Student: How does a binder grip a site that mixes greasy helical patches, acidic side chains and a strand's polar backbone? The target is the uncharacterized protein Spy1614 from Streptococcus pyogenes serotype M6.

Its sequence is: MTVKINTKDGLIELSDDVIATVVGGSATEIFGVVGMASKSAIKDNFQSLLRKENYAKGVVVKSTDLGISVDVYTVMSYGVKISEVSKNIQERVKFNLESQLGLTADMVNVYVQNIKVVGEN

The starting 63-residue minibinder is: NEEEEEEEAARIVRKIRRIFRRIARILRFYLRRLGKGTGKKYTFPVKAEMNGVTLEKELVFLQ

Co-folded model of the target and the binder:
Amino acid sequence: MTVKINTKDGLIELSDDVIATVVGGSATEIFGVVGMASKSAIKDNFQSLLRKENYAKGVVVKSTDLGISVDVYTVMSYGVKISEVSKNIQERVKFNLESQLGLTADMVNVYVQNIKVVGEN
Amino acid sequence: NEEEEEEEAARIVRKIRRIFRRIARILRFYLRRLGKGTGKKYTFPVKAEMNGVTLEKELVFLQ
């Protein structure tokens, strides 16, 4: 599936995988984020986390009337302030979508699928 | 005027190539962080259309 972007310079067409890779990568950069998890938590097992397969598995890309909305499913470290981590994710994701990919960001929704107690110091 | 038209066409091509390079750079940055030596190949088709000029390519990354 592709997303068509009207920019001031013209039309750009990107696959969802581009968007999901950038969004997932952006989220994992944020302090307190251990990794990505799919929205279907039952299918995300220990092996998926260990292999670090793909940032995109935890990102759902949607087109809306106002632009692109993304749902970001994360695993966070125990003890982090979830609201602050989520805000940082939203800001980084929106910045990368808008300034690096030229997309119009509508919503960036952050979900905490799991909290990991493992020592992520 | 003829030079200006040729320069504008070249300018459009350079703009598109710059956009593709920026997309490739950010993709490469994040894919490298997934894990080196996995042997996975990532292919991302990109297309741009600007002032009647269309460029299309596949961005390919091997980790």

Tutor: It has to cover nonpolar surface while finding partners for any polar groups it buries. All structures and binding effects here are predictions, not measurements. We compare each mutant with the baseline, the best design so far.

Student: What do the binder swaps N1->E, Y30->F and L34->R do to binding?

Tutor: Predicted binding is about unchanged, so the baseline stays. Without its hydroxyl, helix residue 30 still lies against target V22 and G25 but loses hydrogen bonds to target S26, E29 and N96. Binder R34 bonds to the backbone of target L50 and R51, perhaps compensating. Position 1 makes no lasting contact.

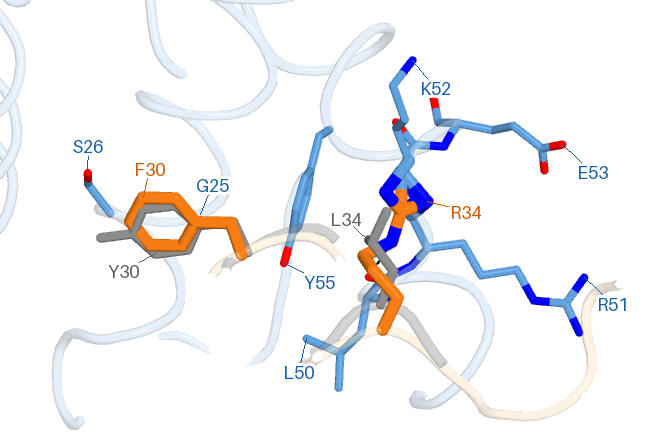
Y30->F and L34->R with target G25, S26, L50, R51 and Y55; old side chains are gray, new ones orange and target residues blue. Throughout, dashed lines are the polar contacts of just the one model drawn; the discussion ignores those that don't recur across predictions.

Student: How would you describe the impact of R33->V with V46->Y?

Tutor: Strongly negative, most likely, with no reliable complex predicted. In the binder's strand, V46 rests on target L14, where tyrosine may be too bulky, though the other swap could contribute.

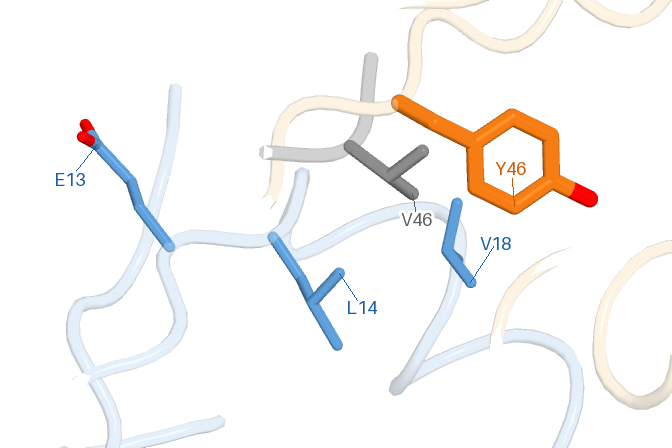
V46->Y with target E13, L14 and V18.

Student: Do R22->N, K47->H and M50->N tighten or loosen the modelled complex?

Tutor: They loosen it greatly, leaving the binder's placement uncertain. In the baseline, R22 grazes target Q100, K47 pairs backbones with target E13, and M50 touches target D9. No single swap can be blamed.

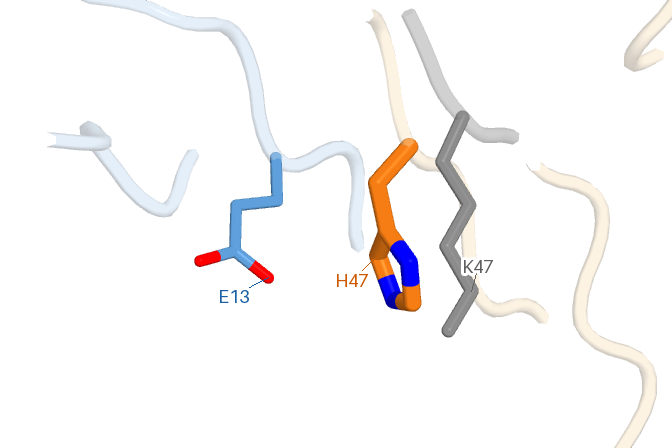
K47->H with target E13.

Student: How does I23->Y with Y30->T stack up against the baseline?

Tutor: Behind it in predicted binding. Binder Y23 adds a hydrogen bond to target L101's backbone, but T30 touches only target T21. Threonine seems too short to replace tyrosine's broad packing and hydrogen bonds.

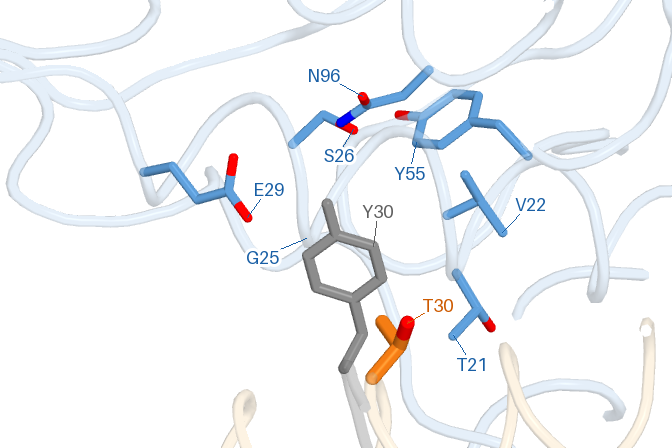
Y30->T with target T21, V22, G25, S26, E29 and N96.

Student: What follows from L34->I, F44->N and K47->Y?

Tutor: Predicted binding becomes much weaker, and no convincing arrangement emerges. Binder F44 normally covers target D17 and V18, so losing its ring is one plausible cause.

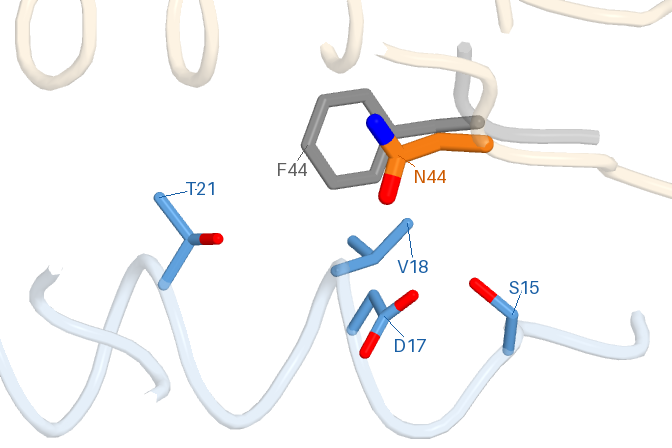
F44->N with target D17, V18 and T21.

Student: What impact do I26->T, L34->R and E49->I have?

Tutor: A negative one, the model suggests. Binder T26 and R34 gain hydrogen bonds, and I49 leans on target L11, but position 26 gives up packing against target V22 and N96. New polar bonds may not repay the cost of shedding water.

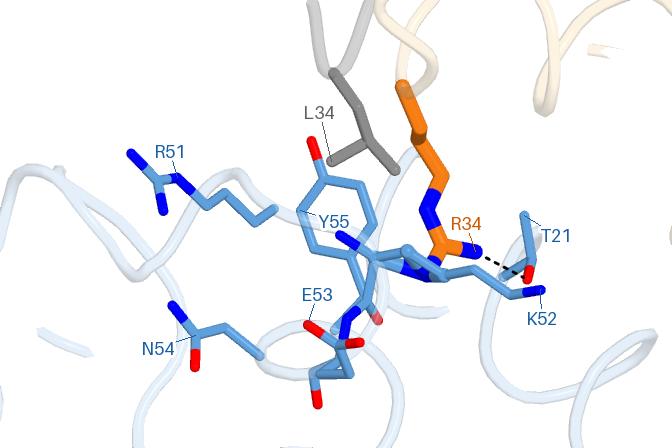
L34->R with target T21, K52 and Y55.

Student: Do R33->L, P45->K and N51->R make the modelled complex tighter or looser?

Tutor: Much tighter, and this becomes the baseline. Binder P45 simply rests against target S15, whereas K45 pairs backbones with it. Proline lacks an amide hydrogen, so replacing it plausibly extends the strand pairing. Binder L33 also settles against target E29, and R51 brushes target D9, so the credit may be shared.

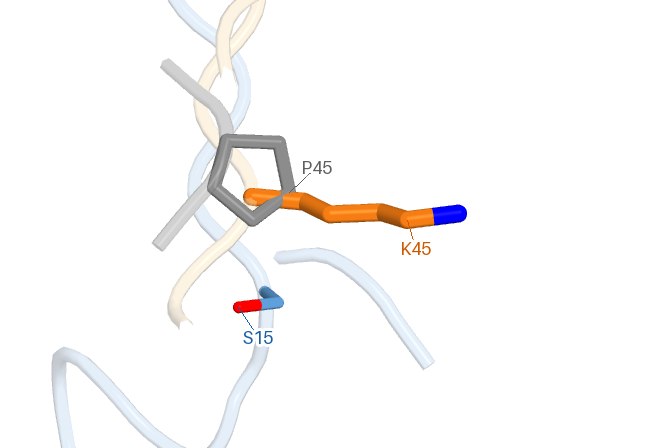
P45->K with target S15.

Student: Where does F29->R with R51->N stand against that baseline?

Tutor: Roughly level in the prediction, so neither is kept. Binder position 29 loses a glancing contact with target E29, and either residue at 51 only grazes target D9. That suggests R51 is not the main source of the preceding gain.

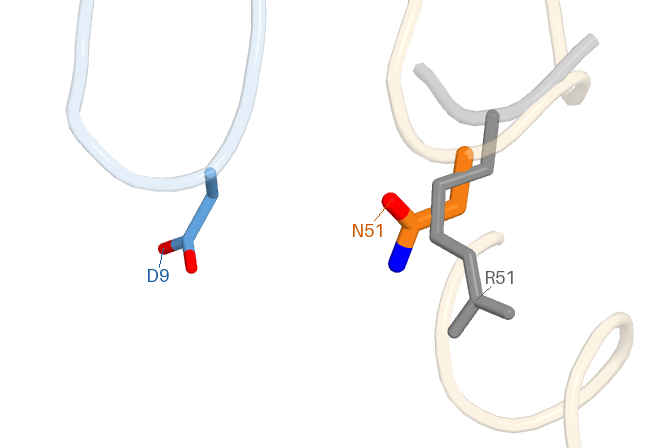
R51->N with target D9.

Student: What happens to binding with G37->W and M50->H?

Tutor: It is predicted to become far weaker. Binder W37 reaches target K52, N54 and Y55, and H50 bonds to the backbone of target D9 and G10, yet K45 loses its pairing with target S15. Removing a flexible loop glycine or altering the strand's end may disturb the fit.

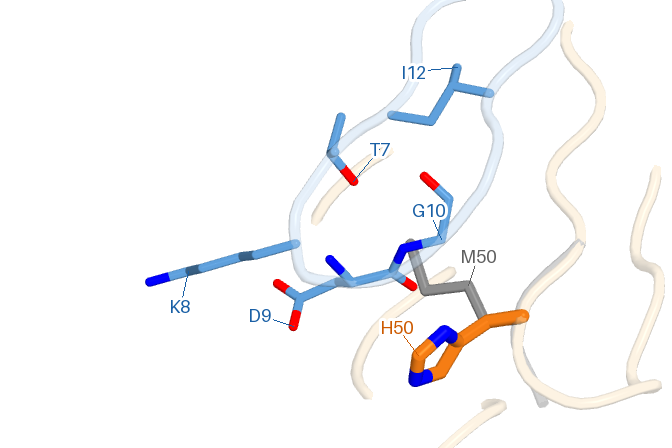
M50->H with target D9, G10 and I12.

Student: How would you rate E49->N with M50->L?

Tutor: Positive for predicted binding, and both join the baseline. Binder N49 keeps the backbone pairing with target L11 while removing a negative charge near target E13, probably easing repulsion. Binder L50 touches target G10 as well as D9, and binder R51 now holds that aspartate through backbone pairing and a salt bridge.

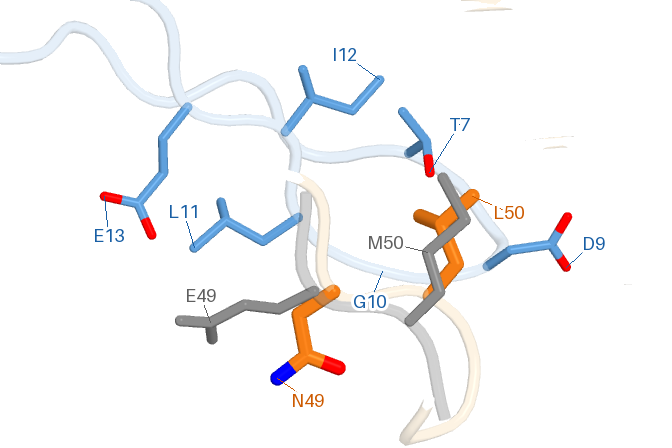
E49->N and M50->L with target D9, G10, L11 and E13.

Student: In the model, do L27->N, F29->R and A48->L tighten or loosen things?

Tutor: They loosen the complex severely, leaving no trustworthy pose. Binder L27 covers target V18 and T21, a patch that probably suits asparagine poorly. F29->R appears tolerated earlier, but crowding from A48->L remains possible.

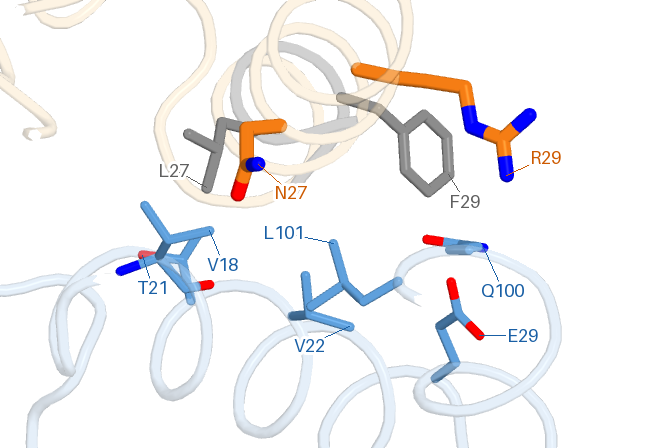
L27->N and F29->R with target V18, T21 and E29.

Student: How does the mutant with L34->R, N49->I and L50->M compare?

Tutor: Probably behind the baseline in predicted binding. Binder position 34 trades packing against target G25 for glancing contacts. Although I49 keeps its backbone pairing, binder R51 loses both bonds to target D9, which may matter.

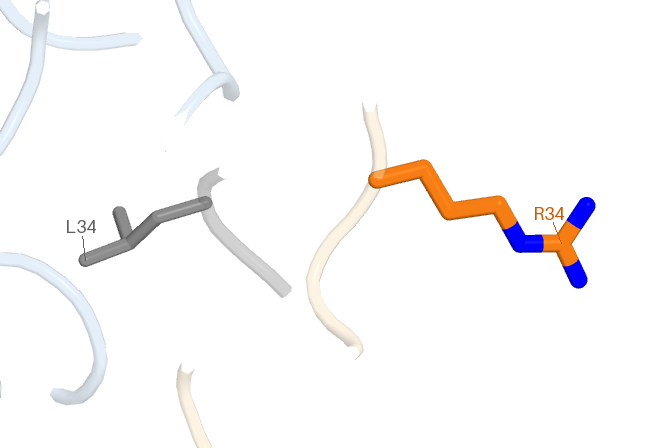
L34->R, with the old binder laid onto the new pose and no target residue close enough to draw.

Student: What consequence do K47->R and Q63->M have?

Tutor: Essentially none for computed binding, so the baseline stands. Binder R47 meets target E13 as lysine does, fitting a pairing made through the backbone. Position 63 stays off the interface.

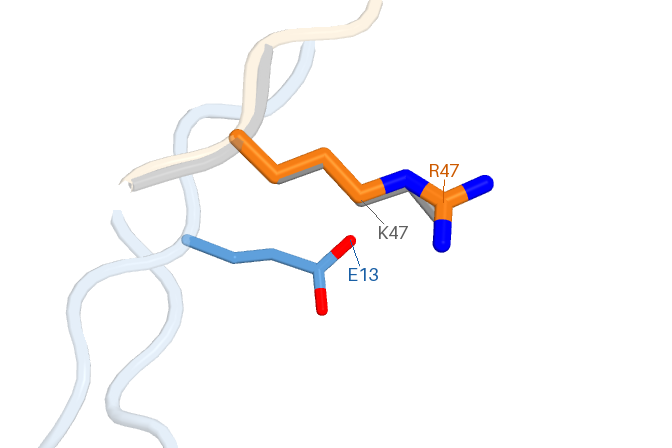
K47->R with target E13.

Student: And the impact of K47->R with L50->F?

Tutor: Negligible, the model suggests, and neither is retained. Binder F50 reaches target I12, but binder R51 lets go of target D9. That loss may cancel the extra packing and R47's new salt bridge to target E13.

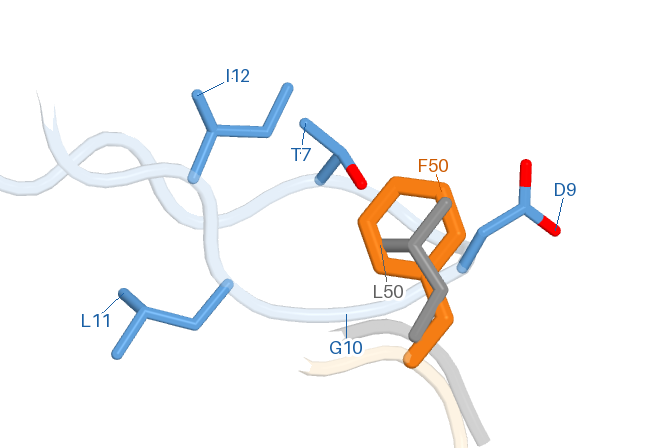
L50->F with target D9, G10 and I12.

Student: Is the modelled complex tighter or looser with R22->N, Y30->Q and L50->R?

Tutor: Far looser. Binder N22 preserves the bond to target Q100's backbone, but Q30 lacks tyrosine's hydrogen bonds to target N96 and Q100, a likely cost. Binder R50 gains a salt bridge to target D9 while binder K15 loses its own.

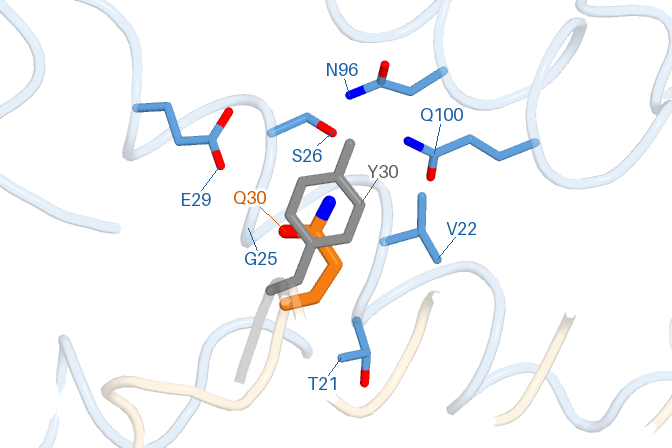
Y30->Q with target V22, G25, N96 and Q100.

Student: How does F44->N with K45->R measure up?

Tutor: Far behind the baseline, by prediction. Binder R45 keeps the bonds to target S15, which points suspicion at N44. It still touches target D17 and V18 and gains a hydrogen bond, but loses target T21. A small amide seems a poor substitute for a nonpolar ring here.

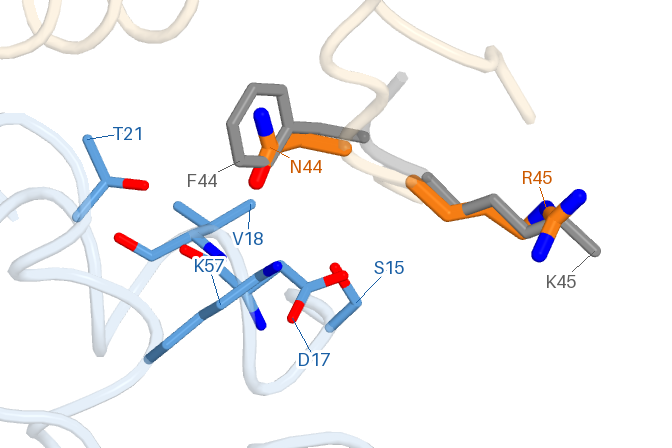
F44->N and K45->R with target S15, D17, V18 and T21.

Student: What do F29->H and G35->Y do to binding?

Tutor: Predicted binding becomes stronger, and both enter the baseline. Binder H29 hydrogen-bonds to target E29, which phenylalanine only skims. Binder Y35 bonds to target K57's backbone, where glycine offers no steady contact. Replacing glycine may also steady the helix, but the swaps' effects can't be separated.

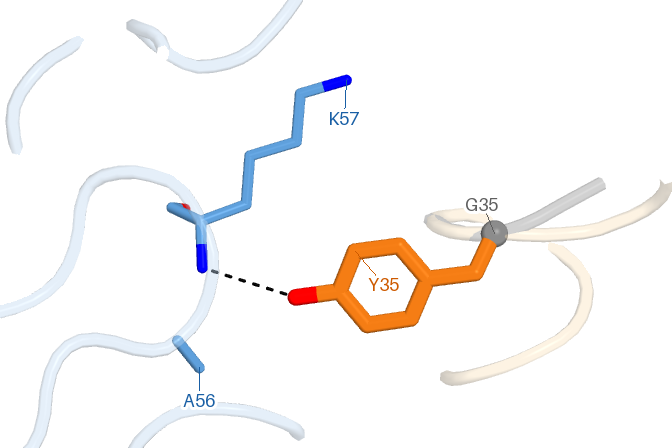
G35->Y with target A56 and K57.

Student: How would you judge H29->N, Y30->H and A48->M?

Tutor: Negative, going by the prediction. Binder N29 loses the bond to target E29, and H30 keeps the one to target Q100 but not N96. Both side chains may be too short, and M48's added packing against target I12 doesn't rescue the mutant.

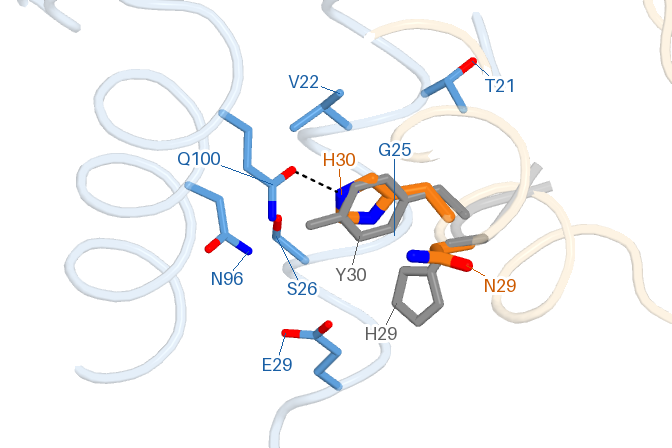
H29->N and Y30->H with target E29, N96 and Q100.

Student: Do Y42->F and K47->R tighten or loosen the modelled complex?

Tutor: Neither appreciably, so the baseline holds. Binder position 42 has no lasting contact either way. Binder R47 adds a salt bridge to target E13, perhaps worth little because water competes for both charges.

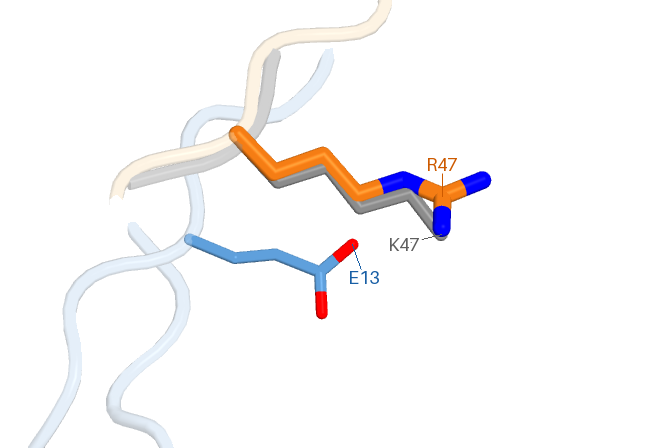
K47->R with target E13.

Student: Which design comes out best overall?

Tutor: The one carrying F29->H, R33->L, G35->Y, P45->K, E49->N, M50->L and N51->R. It has a confidently modelled interface and is predicted to bind far better than the start.

Its sequence is: NEEEEEEEAARIVRKIRRIFRRIARILRHYLRLLYKGTGKKYTFKVKANLRGVTLEKELVFLQ

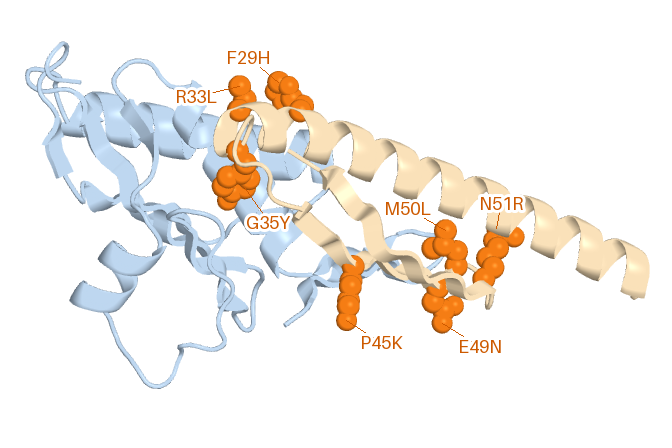
The whole final complex, with the target pale blue, the binder pale orange and side chains that differ from the start as orange spheres.

Student: So what does this target want from a binder?

Tutor: The predictions favor a paired strand beside a closely packed helix. Binder positions 45, 47, 49 and 51 pair backbones with target S15, E13, L11 and D9. That suggests an amide hydrogen at 45, a neutral polar residue at 49 and leucine at 50, with lysine or arginine serving alike at 47.

They also favor nonpolar side chains at binder 27, 44 and 46, over target V18, T21 and L14, and leucines at binder 33 and 34. Tyrosine at binder 30 combines ring packing with bonds to target N96 and Q100, while binder H29 and Y35 reach polar partners.

The changes to avoid appear to be small polar residues at 27 or 44, threonine, glutamine or histidine at 30, bulk at 46, and anything that disrupts the strand pairing. Because the swaps come in groups, these preferences remain inferences, and extra contacts alone don't ensure stronger predicted binding.